Editing a minibinder against a radical SAM protein

The target is a radical SAM protein from Proteiniclasticum.

Target sequence: MPKYKKIYMEITSACNLSCSFCPEIKRPKSFLSVEEFERRLQEIRPYTDYIYLHVKGEPLLHPALEKLLDLCMENKIQVNLTTNGTLLSKHQEMLLRKPALRQVNFSLHSLDGNEEERDKGSYMRTILDFAKEASQKGRPIVSLRFWNIDPSDLLSLDARKNRALLEMIEEEFHLDHPILEKVQPGRGLKLAEGIYINQDHEF

Starting binder: MSLDLLFPIIIIEEDDDDDGVAKVRAFFYRYPGDEEDEDEEEDEEELVEAVSEVRVPSDMSDEQLFREIDRVLERALRRIRERRQ

Every structure and binding outcome here is computed, and none has been measured.

What do E14I, D16E, S58E and E74R do together? In the starting binder, our parent sequence, strand residue Glu14 rests against target Lys5 and loop residue Asp16 forms a salt bridge with Lys3. Ser58 and Glu74 only graze target Lys5 and Lys26.

Prediction: The mutant is far less likely to bind, by the model. It has no reliable placement on the target, so contacts cannot identify the cause.

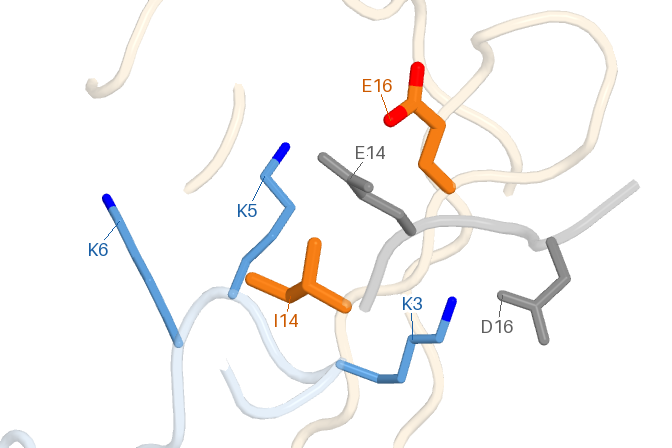
E14I and D16E near target Lys3, Lys5 and Lys6, with the mutant laid onto the earlier pose; old side chains are gray, new ones orange and target residues blue. Each close-up shows one of several predicted models, with close polar atoms joined by dashes; the text goes by what most predictions agree on, which may be fewer bonds.

How does the binder take E14L, F66I, R67Q and L77A? Besides Glu14 at target Lys5, these alter the helix, where Phe66 lies against target Tyr8, His54 and Phe203, Arg67 brushes Phe203, and Leu77 meets Arg27.

Prediction: The modelled interaction gets weaker. Leu14 and Ile66 make only glancing contact, and Gln67 and Ala77 nothing lasting. Smaller helix side chains probably cover the target less well.

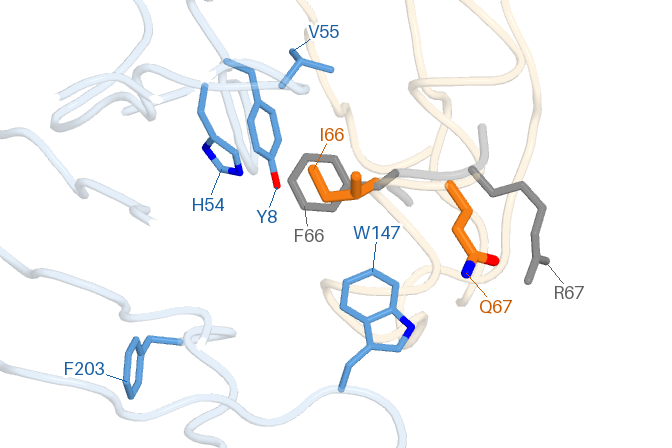
F66I and R67Q beside target Tyr8, His54, Val55, Trp147 and Phe203.

What about Y29N with D62E? Tyr29, on the binder's second strand, touches target Arg40 and hydrogen-bonds to Glu43. Helix residue Asp62 makes salt bridges with target Lys6 and Arg145.

Prediction: The pair is predicted to be tolerated, and the parent sequence stays. Asn29 just reaches Arg40, while Glu62 trades its salt bridges for hydrogen bonds to target Tyr8 and His54. Gains and losses may cancel.

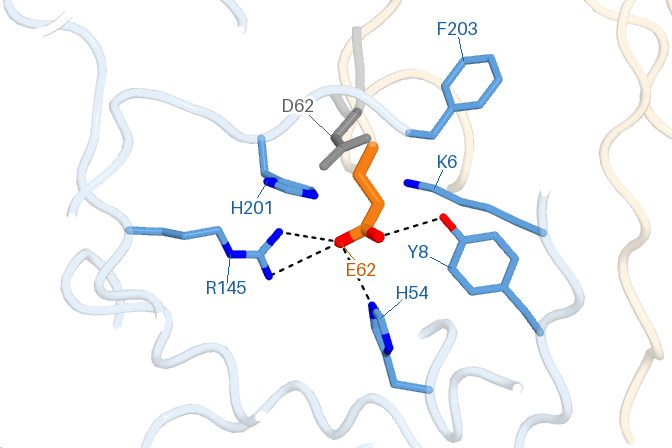
D62E among target Lys6, Tyr8, His54, Arg145, His201 and Phe203.

What follows from L6V alone? Leu6, in the binder's first strand, leans on target Pro28 and shares a backbone hydrogen bond with Arg27.

Prediction: Predicted affinity falls. Val6 keeps only a faint touch on Arg27, and binder Leu3 and Asp4 lose contacts too. The shorter side chain may seat this end of the strand poorly.

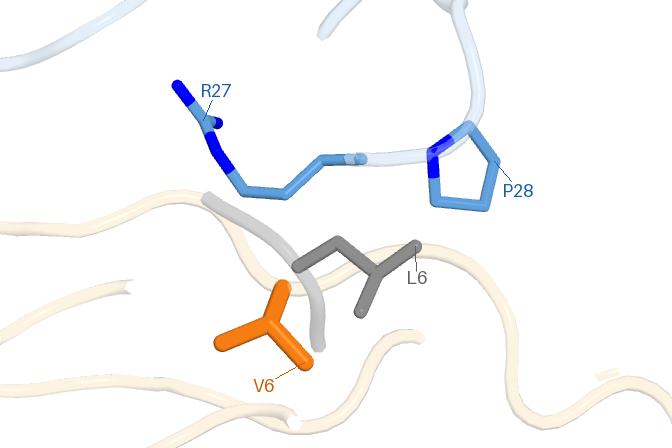
L6V next to target Arg27 and Pro28.

And D4A by itself? Binder Asp4 hydrogen-bonds to target Ser33 and, through backbone, Arg40. It also touches Leu32 and the similarly charged Glu36.

Prediction: This edit is predicted to be damaging. Ala4 holds no lasting contact, and binder Leu3 leaves target Ser30. In this pose, the hydrogen bonds seem to outweigh any repulsion from Glu36.

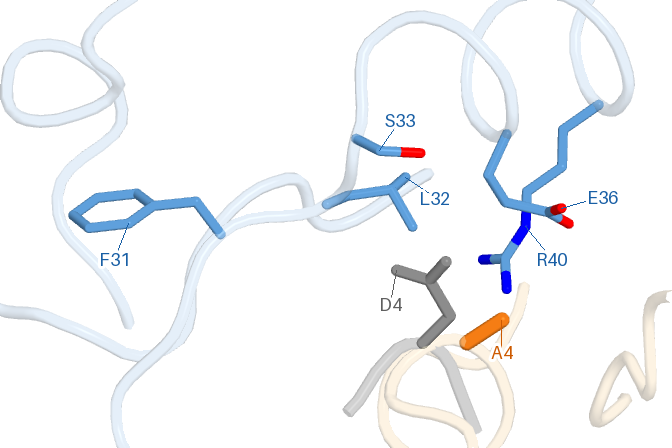
D4A with target Phe31, Leu32, Ser33, Glu36 and Arg40.

Where do I12V and Y29R lead? Binder Ile12 pairs its backbone with target Lys5 and Lys6 and touches Tyr8, while Tyr29 faces Arg40 and Glu43.

Prediction: The modelled interaction gets stronger, and this mutant becomes the parent sequence. Val12 keeps the pairing and nestles against both lysines. Arg29 forms salt bridges with target Glu36 and Glu43, which may offset its closeness to Arg39 and Arg40. Either edit could be responsible.

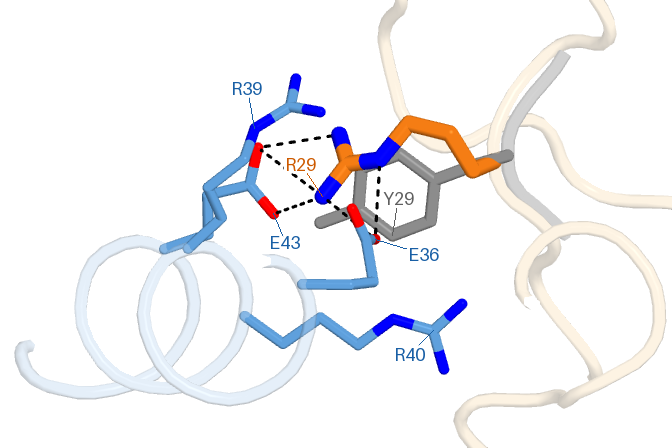
Y29R facing target Glu36, Arg39, Arg40 and Glu43.

What comes of D4E, R29Y, E45N and E63A? Binder Asp4 bonds to target Ser33, Arg29 to Glu36 and Glu43, and loop residue Glu45 to Arg39. Helix residue Glu63 touches target Trp147 and Asp200.

Prediction: Predicted affinity falls steeply, and the binder shifts. Glu4 and Asn45 find no steady partner, Tyr29 lies against target Arg40, and Ala63 against Phe203. Losing hydrogen bonds and salt bridges together is a plausible cause.

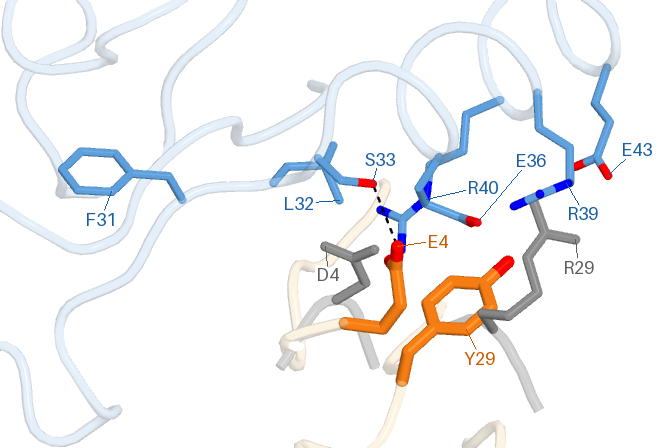
D4E and R29Y near target Phe31, Leu32, Ser33, Glu36, Arg39, Arg40 and Glu43.

What does I69V change? Ile69 extends from the binder's helix to target Tyr8 and Val55.

Prediction: The binder is less likely to bind, by the model. Val69 holds neither contact, and the pose moves. One carbon less may leave it short of this hydrophobic patch.

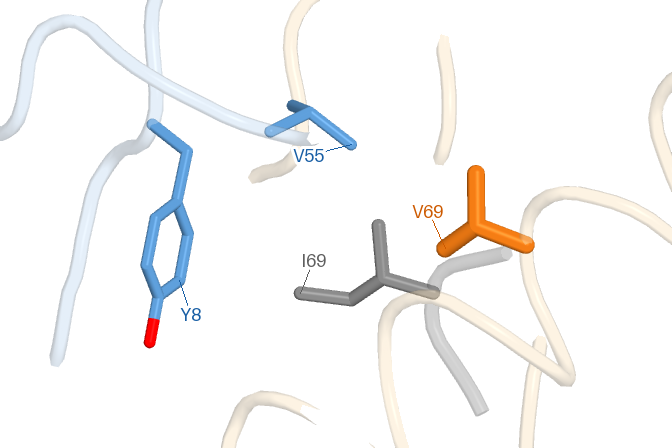
I69V opposite target Tyr8 and Val55.

How do F7Y, E63P, R67L and I69L fare? Binder Phe7 sits among target residues Glu10 to Ser13 and Ser30 to Leu32. On the helix, Glu63 meets target Trp147 and Asp200, Arg67 meets Phe203, and Ile69 meets Tyr8 and Val55.

Prediction: The set is predicted to be severely damaging, with no dependable pose. An added hydroxyl might crowd position 7, or proline might distort the helix, but neither is tested alone.

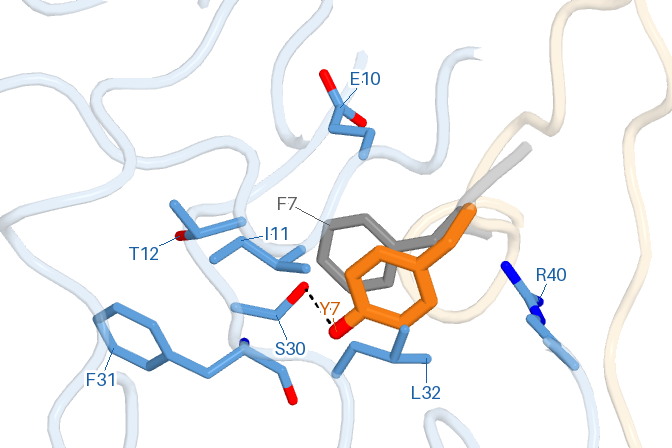
F7Y amid target Glu10, Ile11, Thr12, Ser30, Phe31, Leu32 and Arg40.

What happens with I10F, E44Q, E45Y and F66Y? Binder Ile10 pairs with and rests against target Tyr8. Glu44 has no regular partner, Glu45 bridges to target Arg39, and Phe66 touches His54.

Prediction: The modelled interaction gets much weaker, and no trustworthy arrangement emerges. Extra bulk near target Tyr8 and His54 is one possible explanation.

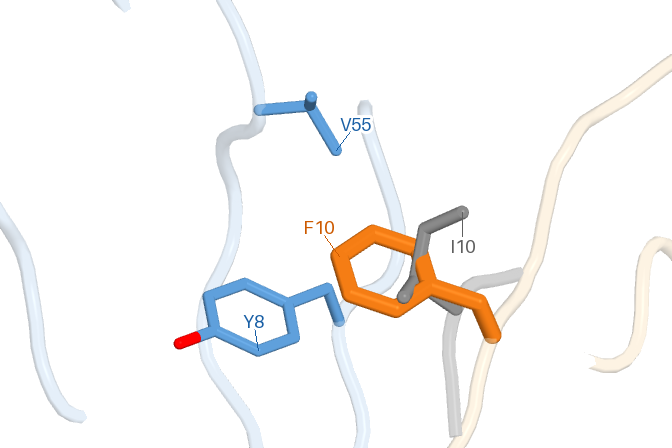
I10F beside target Tyr8 and Val55.

What is the effect of L77W? Leu77, on the binder's helix, lies against target Arg27.

Prediction: Predicted affinity rises, and the parent sequence takes on Trp77. It still meets Arg27, and a broad aromatic ring may suit arginine's flat, charged end. Rearrangement could also contribute: binder Ile10 gains target Val55 and Asp62 gains His54, although Ile69 loses its contacts.

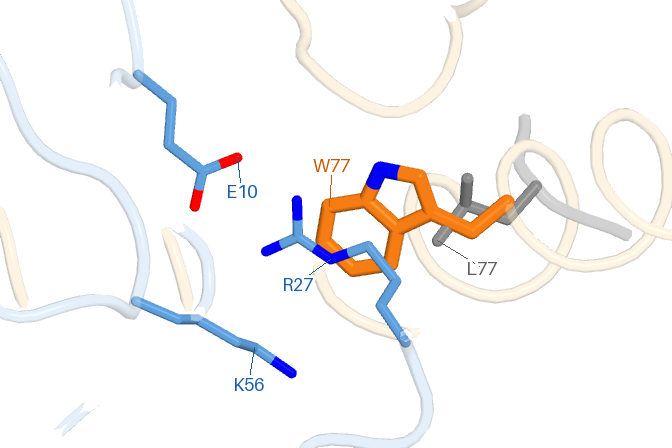
L77W with target Glu10, Arg27 and Lys56.

What about R29F, E45R, F66E and W77L? Binder Arg29 bridges to target Glu36 and Glu43, and Glu45 to Arg39. Phe66 covers target Tyr8, His54 and Val55, and Trp77 meets Arg27.

Prediction: Predicted affinity is about level, so the parent sequence stands. Phe29 rests on target Arg40 while Arg45 takes over the glutamate salt bridges. Glu66 bonds to target His54 and Arg145, and Leu77 touches Ile25 and Arg27. The new polar contacts may compensate for those given up.

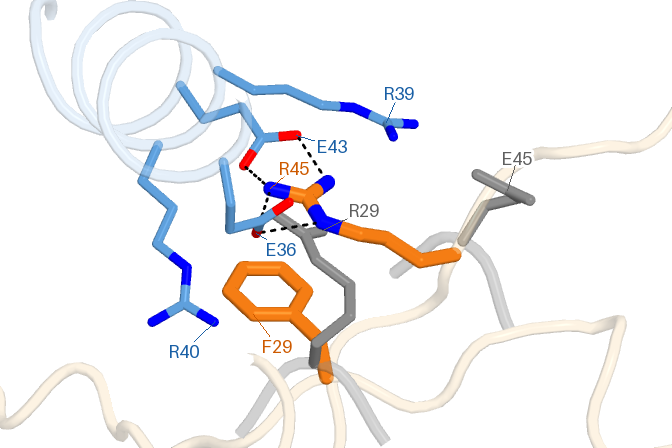
R29F and E45R by target Glu36, Arg39, Arg40 and Glu43.

How does V12T combine with R67L? Binder Val12 pairs with target Lys5 and Lys6, and Arg67 hydrogen-bonds to the backbone of target Phe21 and Phe203.

Prediction: This mutant is much less likely to bind, by the model. The binder moves, Thr12 bonds only to Lys6, and Leu67 just rests against Phe21. Poorer strand pairing or the loss of arginine's hydrogen bonds could account for it.

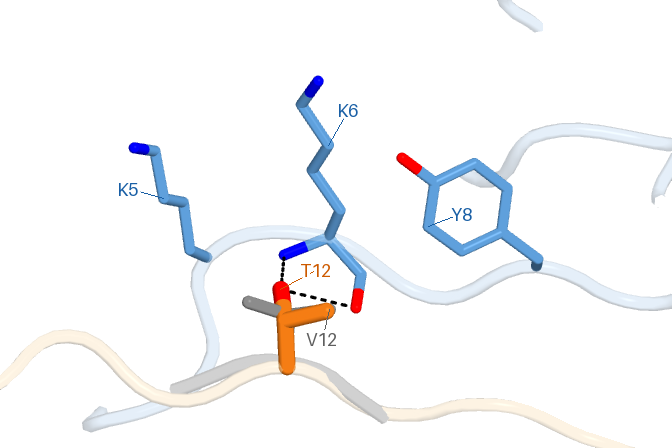
V12T alongside target Lys5, Lys6 and Tyr8.

What does D70T do? Asp70, on the binder's helix, forms a salt bridge with target Lys56.

Prediction: The modelled interaction gets far weaker. Thr70 still touches Lys56 but carries no charge, which suggests that the charge pairing matters more than contact alone.

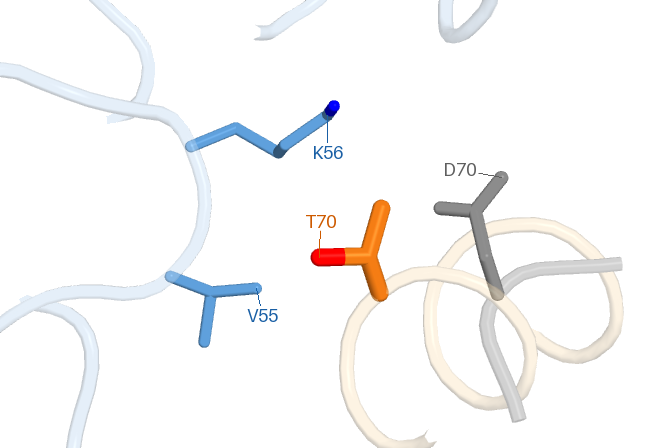
D70T near target Val55 and Lys56, with the old binder laid onto the new pose.

What follows L3Q and I10L? Binder Leu3 touches target Ser30, and Ile10 pairs with Tyr8 and also contacts Val55.

Prediction: Both together are predicted to be tolerated, and the parent sequence is unchanged. Gln3 and Leu10 keep the same partners, so the exact side chain may matter little in these swaps.

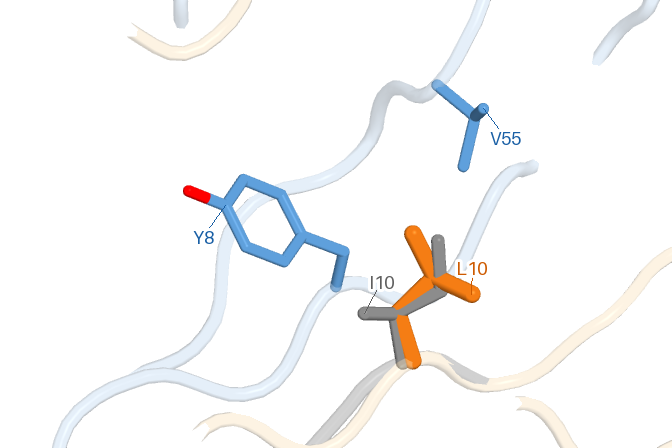
I10L against target Tyr8 and Val55.

How do D4A, P8A, I10V and L73Y play out? Binder Asp4 bonds to target Ser33, Pro8 touches Glu10, Ile10 pairs with Tyr8, and helix residue Leu73 skims Val55.

Prediction: The combination is predicted to be advantageous and is kept. The pose shifts, bringing Ala4 to target Pro28. Ala8 pairs its backbone with target Glu10, Val10 stays paired with Tyr8, and Tyr73 brushes Glu10, Arg27 and Val55. Alanine supplies the backbone NH that proline lacks, so P8A may extend the shared sheet, though no mutant isolates it. D4A, unfavorable alone, appears to depend on context.

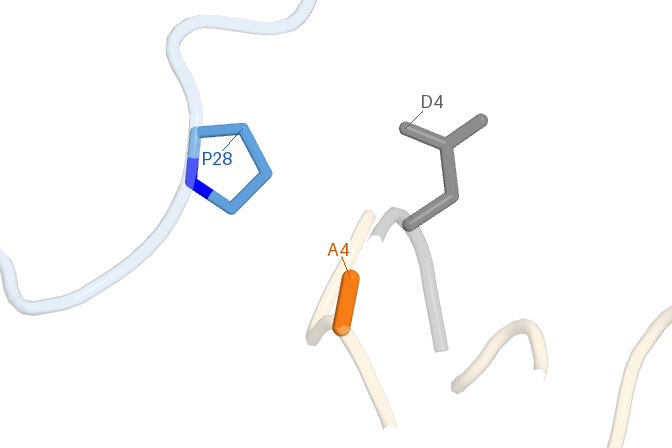
D4A beside target Pro28, with the old binder laid onto the new pose.

That mutant is the best overall, carrying D4A, P8A, I10V, I12V, Y29R, L73Y and L77W. Its interface is confidently modelled, and it is predicted to be far more likely to bind than the starting binder.

Final binder: MSLALLFAIVIVEEDDDDDGVAKVRAFFRRYPGDEEDEDEEEDEEELVEAVSEVRVPSDMSDEQLFREIDRVYERAWRRIRERRQ

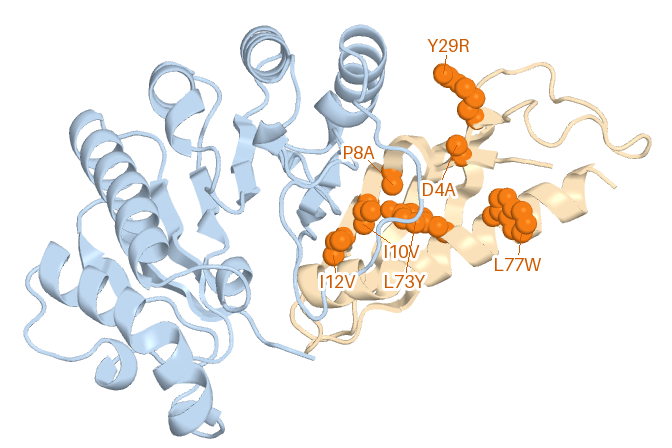
The final complex, with the target pale blue, the binder pale orange and side chains that differ from the start as orange spheres.

The predictions favor a binder strand running along the target's own, with positions 8, 10, 12 and 14 pairing by backbone with target Glu10, Tyr8, Lys6 and Tyr4. Alanine at 8 and valine at 10 and 12 suit it. Nearby, binder Phe7 lies against target Leu32 and Glu36, and Ile9 and Phe27 against Arg40.

They also favor acids facing the target's lysines: binder Asp70 at Lys56 above all, with Glu13 at Lys5, and Glu14 and Asp62 at Lys6. Hydrophobic Phe66 and Ile69 cover the target's Tyr8 and Val55 patch. Arg29 and Trp77 arrived with predicted gains, though neither is a main contact in the final pose.

The predictions argue against removing the charge at binder position 70, shortening Leu6 or Ile69, and dropping Asp4 without other edits. Threonine at 12, phenylalanine at 10 and proline at 63 also deserve caution, although each appears only in combination.